Fitting a minibinder to Cas2

How can a small protein hold a surface that mixes exposed strand backbone, oily side chains and charges of both signs? Polar groups give up water when they are buried and need partners in return, while oily groups need a close fit. That is the problem posed by this site on Cas2, a CRISPR-associated endoribonuclease from Bacillota. All structures here are computed models, and all binding outcomes are predictions drawn from them rather than measurements.

The target sequence: MEREDYFFEVDENKSIRKVFVLIIYDIVDNRKRQRFAKWLSGYGVRVQKSAFEAHLRKNKFDKLVKGIPKRIGTQDSVRIYKINGKGQIISWGKDDSEDSEDIIVI

The starting binder, 85 residues long: GPVLLFAERYPDGTTIKIYREFKPNGNVVITIVIATPIREEDDDEYNTRRREYDATIIIINLYPDGSIKIRIYPVLIIDFTKKPQ

The predicted pose of the binder on its target:
Amino acid sequence: MEREDYFFEVDENKSIRKVFVLIIYDIVDNRKRQRFAKWLSGYGVRVQKSAFEAHLRKNKFDKLVKGIPKRIGTQDSVRIYKINGKGQIISWGKDDSEDSEDIIVI
Amino acid sequence: GPVLLFAERYPDGTTIKIYREFKPNGNVVITIVIATPIREEDDDEYNTRRREYDATIIIINLYPDGSIKIRIYPVLIIDFTKKPQ
């Protein structure tokens, strides 16, 4: 029994890590804005009126990015912040052992 | 809310923006955004422009007890806007 025409697909280093993503949008039309927010609910959670946060693998992040142009109009804008790696924390002071996550607001 | 304290644009398109926010509990938050443009694409079907930036975001918390906490994030920024006429 020969197996020369079979090859194992070696575990490609597909992006199995999730990245933190913040999506901020300014969509003028109310109906369009509500539909956009509903669509974003499949990716993450609302953190402010016009801001979502998400924790996504690479392929789902790519789908998010690809899906934006067809969902916005000429008066609309969307900004995505994707954290590209682990952040650094530098602390100074008397009692700074506690680690609290900050939300990036820009 | 945050107040813009400083904004500069360099010849290569890199920008630095510095924001300050006074929190009700006496904390002061300084946010520094350093962003360099890396890519721009137009989508003619939807009449949109995608701009990408390599950015560093630095968040400095100054607490009333004198302690300081600094967080530094490498960030990819993607902007979608309309194409200019």

In the starting model, a long binder strand from Ile68 to Phe80 forms backbone hydrogen bonds with target residues from Trp92 back to Val78. Each trial alters the template, meaning the best design so far, and is compared with it.

Problem: Trial 1 changes the binder's Lys17, a strand residue with no steady hold on the target, to Glu. What does this do to predicted affinity?

Solution: It raises it, and Glu17 enters the template. The new side chain has no lasting target contact either, so contacts do not explain the gain.

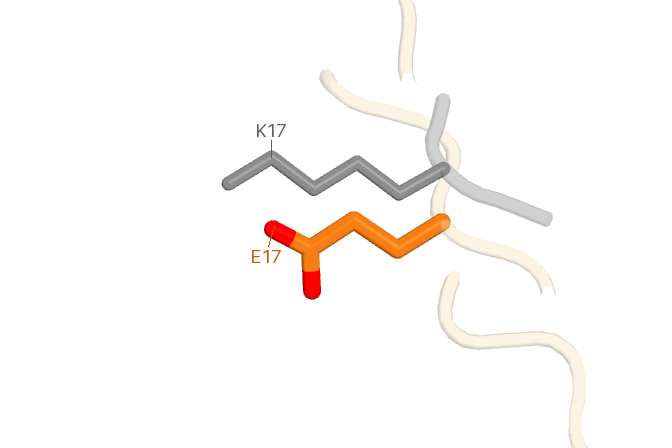
Binder Lys17 to Glu, with the old side chain gray and the new one orange; target residues, blue in these close-ups, are too distant to appear here. The close-ups each come from a single predicted structure, whose polar contacts are dashed; the text counts only contacts that most of the models share.

Problem: Trial 2 changes binder Tyr46 to Val, Ser67 to Glu and Ile77 to Trp. Tyr46, in a loop, rests on the target's Pro69 and Lys70. On the long strand, Ser67 meets target Gly93, and Ile77 lies against Arg79 and Tyr81. What is the expected binding outcome?

Solution: Probably greatly diminished binding. Val46 and Trp77 keep the same partners, while Glu67 moves to target Lys94. A smaller cover for Pro69 or an oversized ring at 77 may fit poorly, but the changes cannot be judged separately.

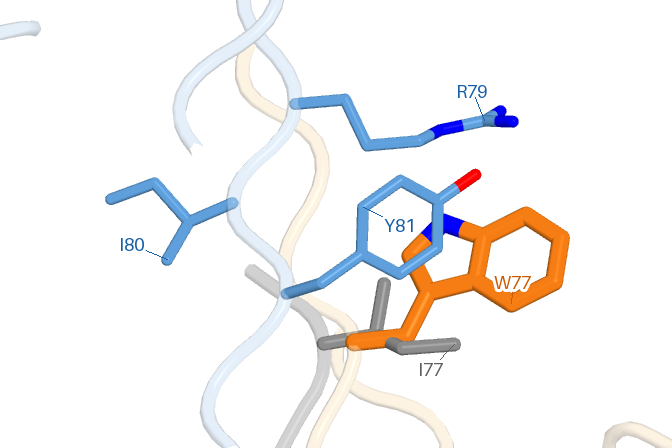
Binder Ile77 to Trp, beside target Arg79, Ile80 and Tyr81.

Problem: Trial 3 changes binder Val75, which sits midway along the long strand against the target's Tyr81, to Lys. What is the impact on modeled binding strength?

Solution: It decreases sharply, and the binder can no longer be placed with confidence. Valine is compact, oily and well suited to strands, so a long, charged replacement plausibly disrupts the center of the pairing.

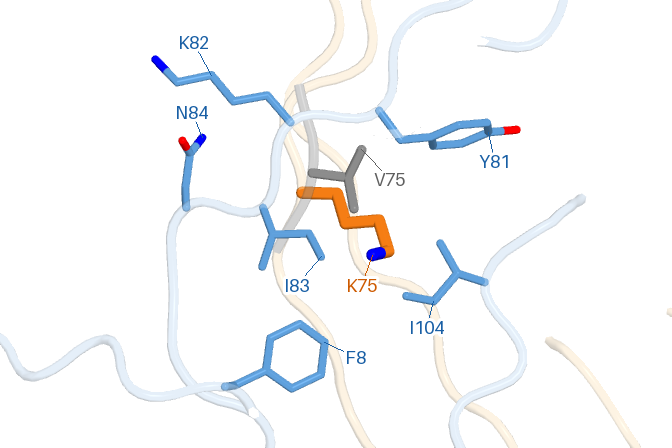
Binder Val75 to Lys, with target Phe8, Tyr81, Lys82, Ile83, Asn84 and Ile104.

Problem: Trial 4 changes binder Tyr46, the loop residue covering target Pro69 and Lys70, to Arg. Does this cost us any predicted binding?

Solution: Yes, binding is lost. Arg46 reaches the same residues, but the binder's Lys82 slips off target Gly73. A flat aromatic ring probably covers proline better than a flexible chain does, and a positive charge may be unwelcome beside Lys70.

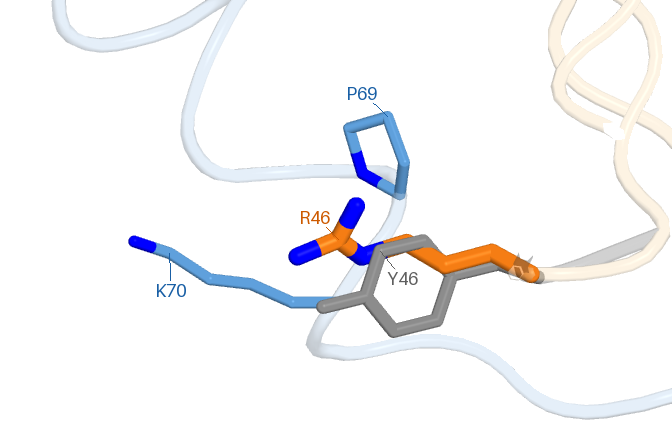
Binder Tyr46 to Arg, next to target Pro69 and Lys70.

Problem: Trial 5 changes binder Pro2 to Leu, Pro74 to Thr and Asp79 to Thr. Pro2, in a loop, has no regular target partner. On the long strand, Pro74 nestles against target Asn84 and Gly85, and Asp79 forms a salt bridge with target Arg79. What happens to predicted affinity?

Solution: It falls. Leu2 finds no partner, Thr74 keeps the backbone bond to Asn84 without proline's snug fit, and Thr79 touches Arg79 but cannot pair with its charge. Binder Ile68 also loses its packing against target Trp92. Any of these losses could contribute.

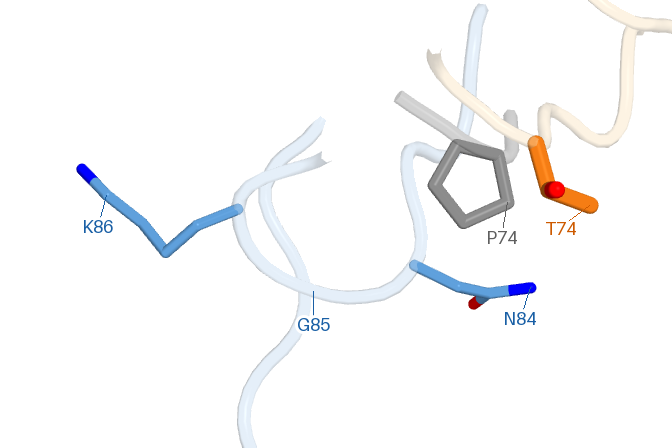
Binder Pro74 to Thr, near target Asn84, Gly85 and Lys86.

Problem: Trial 6 changes binder Asp65, a loop residue that just grazes target Lys94, to Glu. What binding outcome should we expect?

Solution: Probably unchanged binding, so the template keeps Asp65. Glu65 makes no steady contact, which suggests that the original touch is worth little.

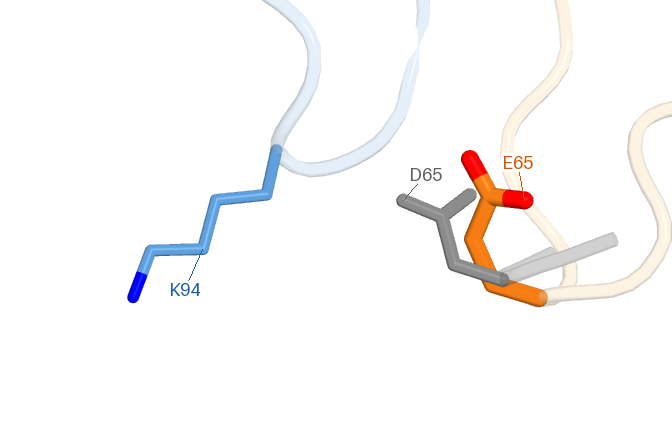
Binder Asp65 to Glu, with target Lys94.

Problem: Trial 7 changes binder Asp43 to Val and Val75 to Gln. Asp43, on a strand, brushes target Pro69, while Val75 leans on target Tyr81. How does modeled binding strength respond?

Solution: It decreases steeply, and the model settles on no reliable arrangement of the two proteins. Val43 may share the blame, but the resemblance to trial 3 suggests that position 75 tolerates long, polar side chains poorly.

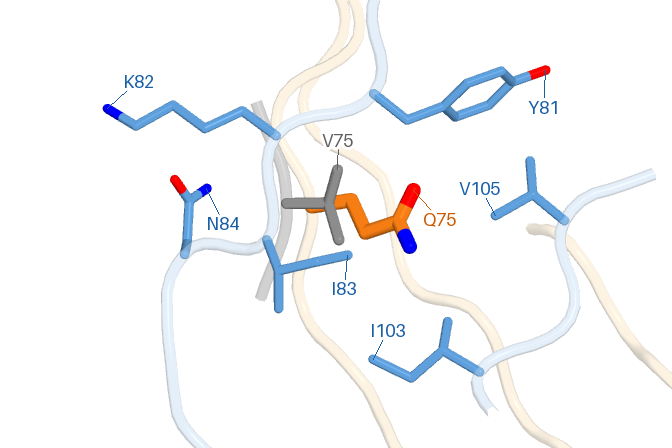
Binder Val75 to Gln, with target Tyr81, Lys82, Ile83, Asn84, Ile103 and Val105.

Problem: Trial 8 changes binder Arg71 to Gln, Ile78 to Val and Asp79 to Asn, all on the long strand. Arg71 skims target Gln88 and Ile89, Ile78 reaches Phe61 on a target helix, and Asp79 pairs with Arg79. Is there a cost in predicted binding?

Solution: Yes, a large one. Gln71 skims the same residues, but Val78 falls short of Phe61, and neutral Asn79 gives up the salt bridge. Losing an oily contact and a charge pair side by side could account for the drop.

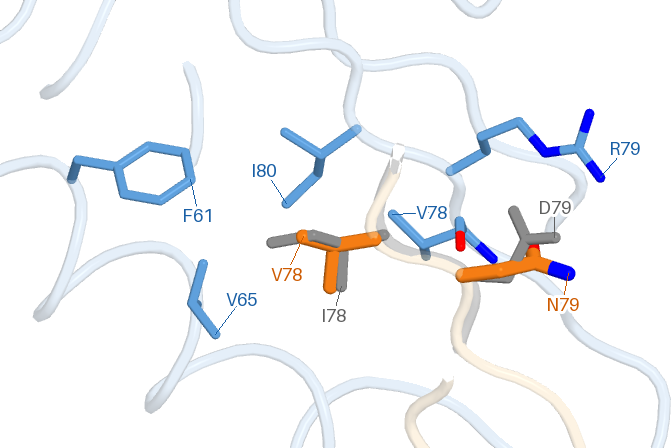
Binder Ile78 to Val and Asp79 to Asn, facing target Phe61, Val65, Val78, Arg79 and Ile80.

Problem: Trial 9 changes binder Asp65 to Tyr, Arg71 to Thr and Phe80 to Tyr. Asp65 lightly touches target Lys94, and Arg71 does the same at Gln88 and Ile89. Phe80 fits against the target's helical Val65, Ile68 and Pro69. What does this do to computed affinity?

Solution: It lowers it greatly. Tyr65 and Thr71 make only glancing contacts, while Tyr80 keeps the oily partners and adds a hydrogen bond to the backbone of Val65. Burying a hydroxyl may cost more than that bond repays, though the contacts identify no clear culprit.

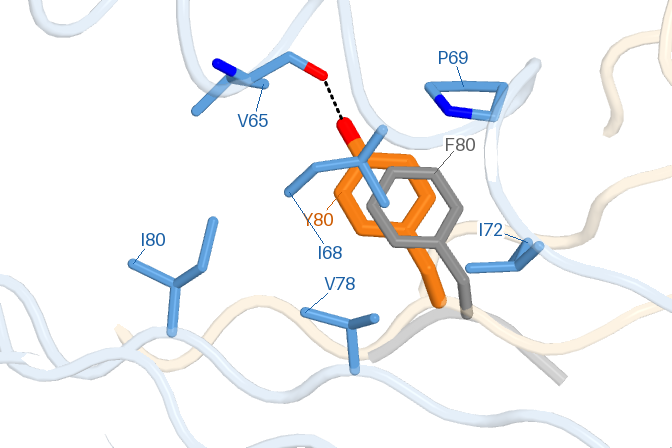
Binder Phe80 to Tyr, among target Val65, Ile68, Pro69, Ile72, Val78 and Ile80.

Problem: Trial 10 changes binder Asp43 to Leu, Ile68 to His and Lys82 to Gln. Asp43 is at the fringe of target Pro69. Ile68 and Lys82, at opposite ends of the long strand, lie against target Trp92 and the Gly73–Thr74 loop respectively. What is the expected outcome?

Solution: Probably much weaker binding, even though Leu43 sits more fully on Pro69. His68 still meets Trp92, and Gln82 retains only Thr74. The more polar histidine may suit tryptophan less well, but its effect is not isolated.

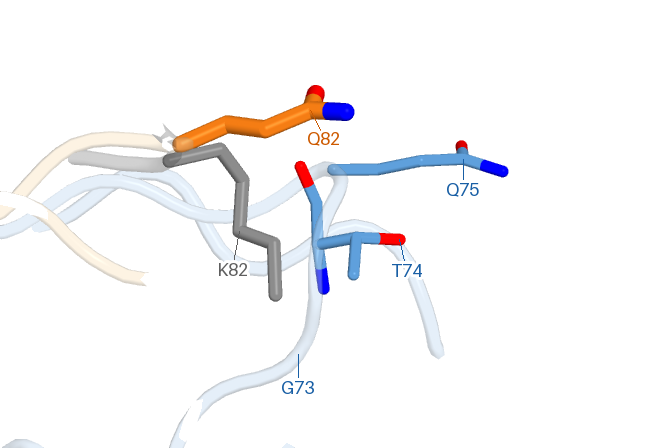
Binder Lys82 to Gln, beside target Gly73, Thr74 and Gln75.

Problem: Trial 11 changes binder Pro74 to Asn, Ile78 to Trp and Asp79 to Ser. The old residues engage the target at Asn84 and Gly85, at Phe61, and at Arg79, in that order. What is the impact on predicted binding strength?

Solution: It decreases. Trp78 spreads across target Phe61, Ile80 and Lys82, but Asn74 holds only the backbone bond and Ser79 forms no salt bridge. Binder Val75 also trades Tyr81 for Ile83. Whatever the larger ring offers, it apparently cannot offset the rest.

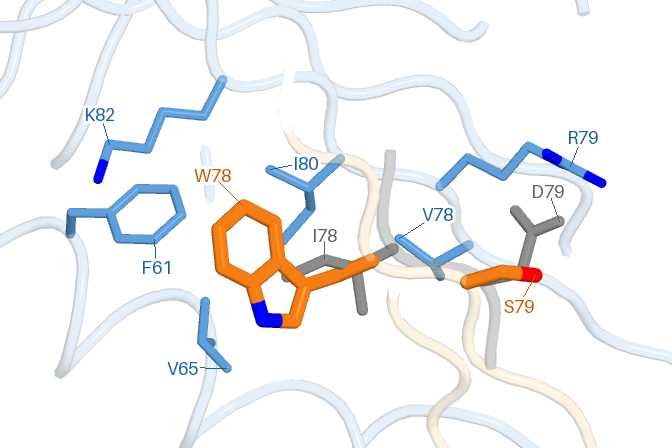
Binder Ile78 to Trp and Asp79 to Ser, with target Phe61, Val65, Val78, Arg79, Ile80 and Lys82.

Problem: Trial 12 changes binder Gly66, which begins the long strand and has no steady target contact, to Ala. Do we give up any modeled binding?

Solution: No, binding roughly holds, and the template stays as it is. Ala66 also stays clear of the target, so the added methyl seems to have room but nothing to grip.

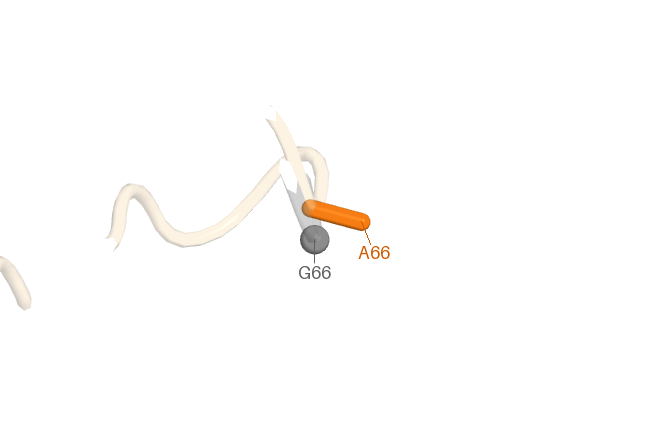
Binder Gly66 to Ala, with the old binder laid onto the new pose and no target residue near enough to draw.

Problem: Trial 13 changes binder Leu76 to Glu and Asp79 to Thr. Leu76 lies along target Lys82 and bonds to its backbone, while Asp79 pairs with Arg79. What does this do to predicted affinity?

Solution: It lowers it. Glu76 gains a salt bridge with Lys82 in place of leucine's packing, and Thr79 loses the one with Arg79. Salt bridges are apparently not interchangeable, and an exposed one may not repay the loss of oily contact.

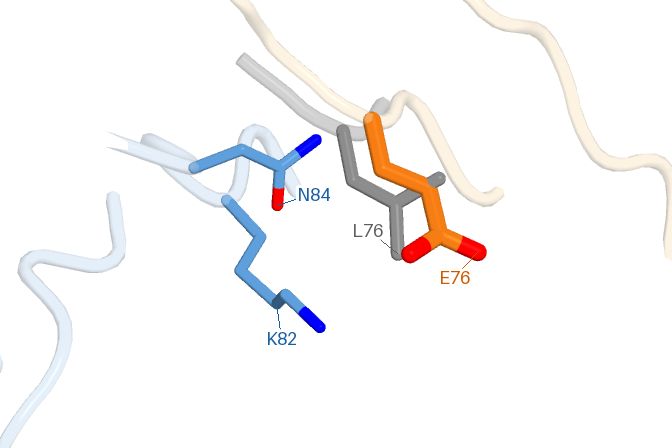
Binder Leu76 to Glu, alongside target Lys82 and Asn84.

Problem: Trial 14 changes binder Tyr46 to Gln and Pro74 to Ile. Tyr46 covers target Pro69 and Lys70, and Pro74 fits against Asn84 and Gly85. What is the expected binding outcome?

Solution: Probably severely diminished binding. Gln46 keeps its neighbors, but Ile74 loses the close fit, as Thr and Asn did, and binder Ser67 leaves target Gly93. Proline's ring may shape the strand to follow this target loop, though losing the tyrosine could matter as much.

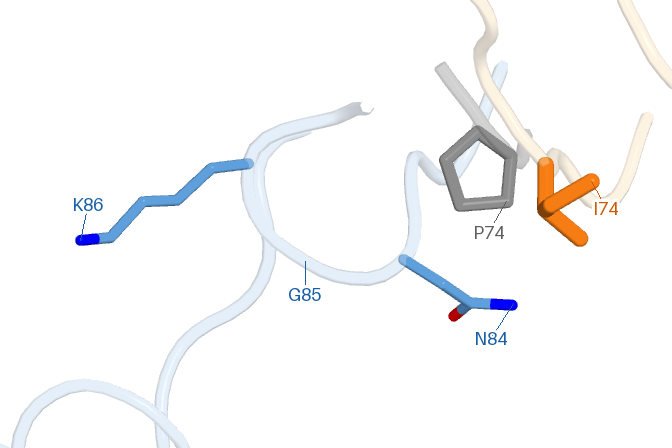
Binder Pro74 to Ile, near target Asn84, Gly85 and Lys86.

Problem: Trial 15 changes binder Tyr63 to Arg and Asp79 to Glu. Tyr63, on the strand preceding the long one, has no steady target partner, while Asp79 pairs with Arg79. How is modeled binding strength affected?

Solution: It increases, and both changes join the template. Arg63 forms salt bridges with target Asp96 and Asp99, and Glu79 preserves the bridge to Arg79. The likely benefit is a positive charge meeting an acidic loop, although the longer acid at 79 may also help.

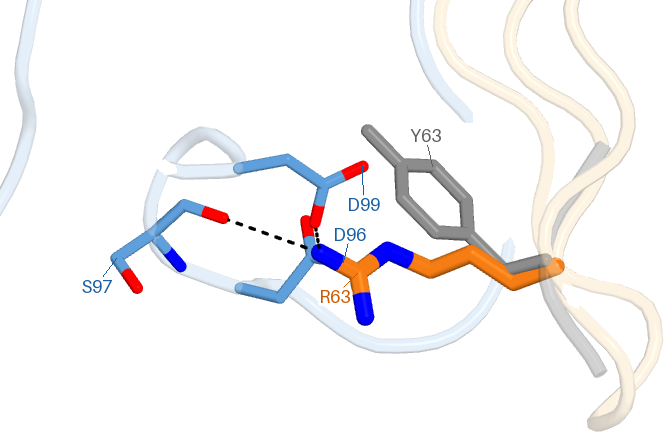
Binder Tyr63 to Arg, with target Asp96, Ser97 and Asp99 and the old binder laid onto the new pose.

Problem: Trial 16 changes the binder's strand residues Glu21 to Leu, Ile57 to Leu and Leu76 to Ile. Glu21 has no lasting target contact, Ile57 rests on target Tyr81, and Leu76 lies along Lys82. Does this cost us anything in predicted binding?

Solution: No, it gains binding, and all three changes are kept. Ile76 contacts target Asn84 as well as Lys82, while Leu21 grazes Gln48 and Leu57 leaves Tyr81 to brush Ile106. Elsewhere, binder Glu17 now pairs with Arg79, Pro2 meets Ile106 and Asn61 hydrogen-bonds to Glu101, although Val75 parts from Tyr81. The gain may come from this wider resettling, and no one change can claim it.

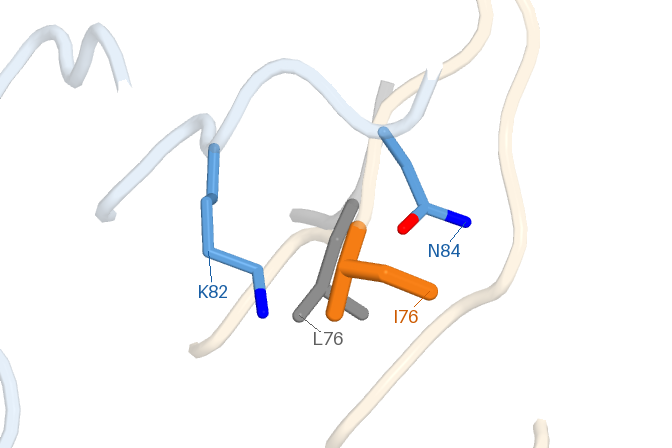
Binder Leu76 to Ile, against target Lys82 and Asn84.

The best design comes from trial 16 and carries Lys17 to Glu, Glu21 to Leu, Ile57 to Leu, Tyr63 to Arg, Leu76 to Ile and Asp79 to Glu. It is predicted to bind far better than the start, with a confidently modeled interface.

Its sequence: GPVLLFAERYPDGTTIEIYRLFKPNGNVVITIVIATPIREEDDDEYNTRRREYDATLIIINLRPDGSIKIRIYPVIIIEFTKKPQ

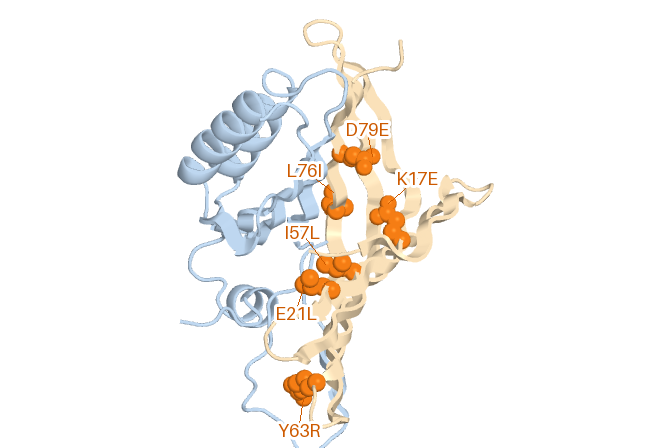
The whole final complex, with the target pale blue, the binder pale orange and the side chains that differ from the start as orange spheres.

What, then, does this target want? The predictions favor a long binder strand paired with the target backbone between Val78 and Trp92, lined with mostly oily side chains. These include Ile68 against target Trp92, Pro74 at Asn84 and Gly85, a compact Val75 by Lys82 and Ile83, Ile76 along Lys82, Ile77 on Tyr81, Ile78 reaching Phe61, and Phe80 against Val65, Ile68 and Pro69. An aromatic Tyr46 is favored over the target's Pro69 and Lys70.

Around that core, the predictions favor matched charges: acids at binder positions 17 and 79 for target Arg79, and Arg63 for the acidic loop, where it finally meets Asp95, Asp99 and Glu101. Modest changes at binder positions 65 and 66 appear to matter little. The clearest things to avoid are lysine at 75 and arginine at 46, each tested alone. Replacing Pro74, neutralizing position 79 and making the oily positions more polar also look unfavorable, though that evidence comes from combined changes.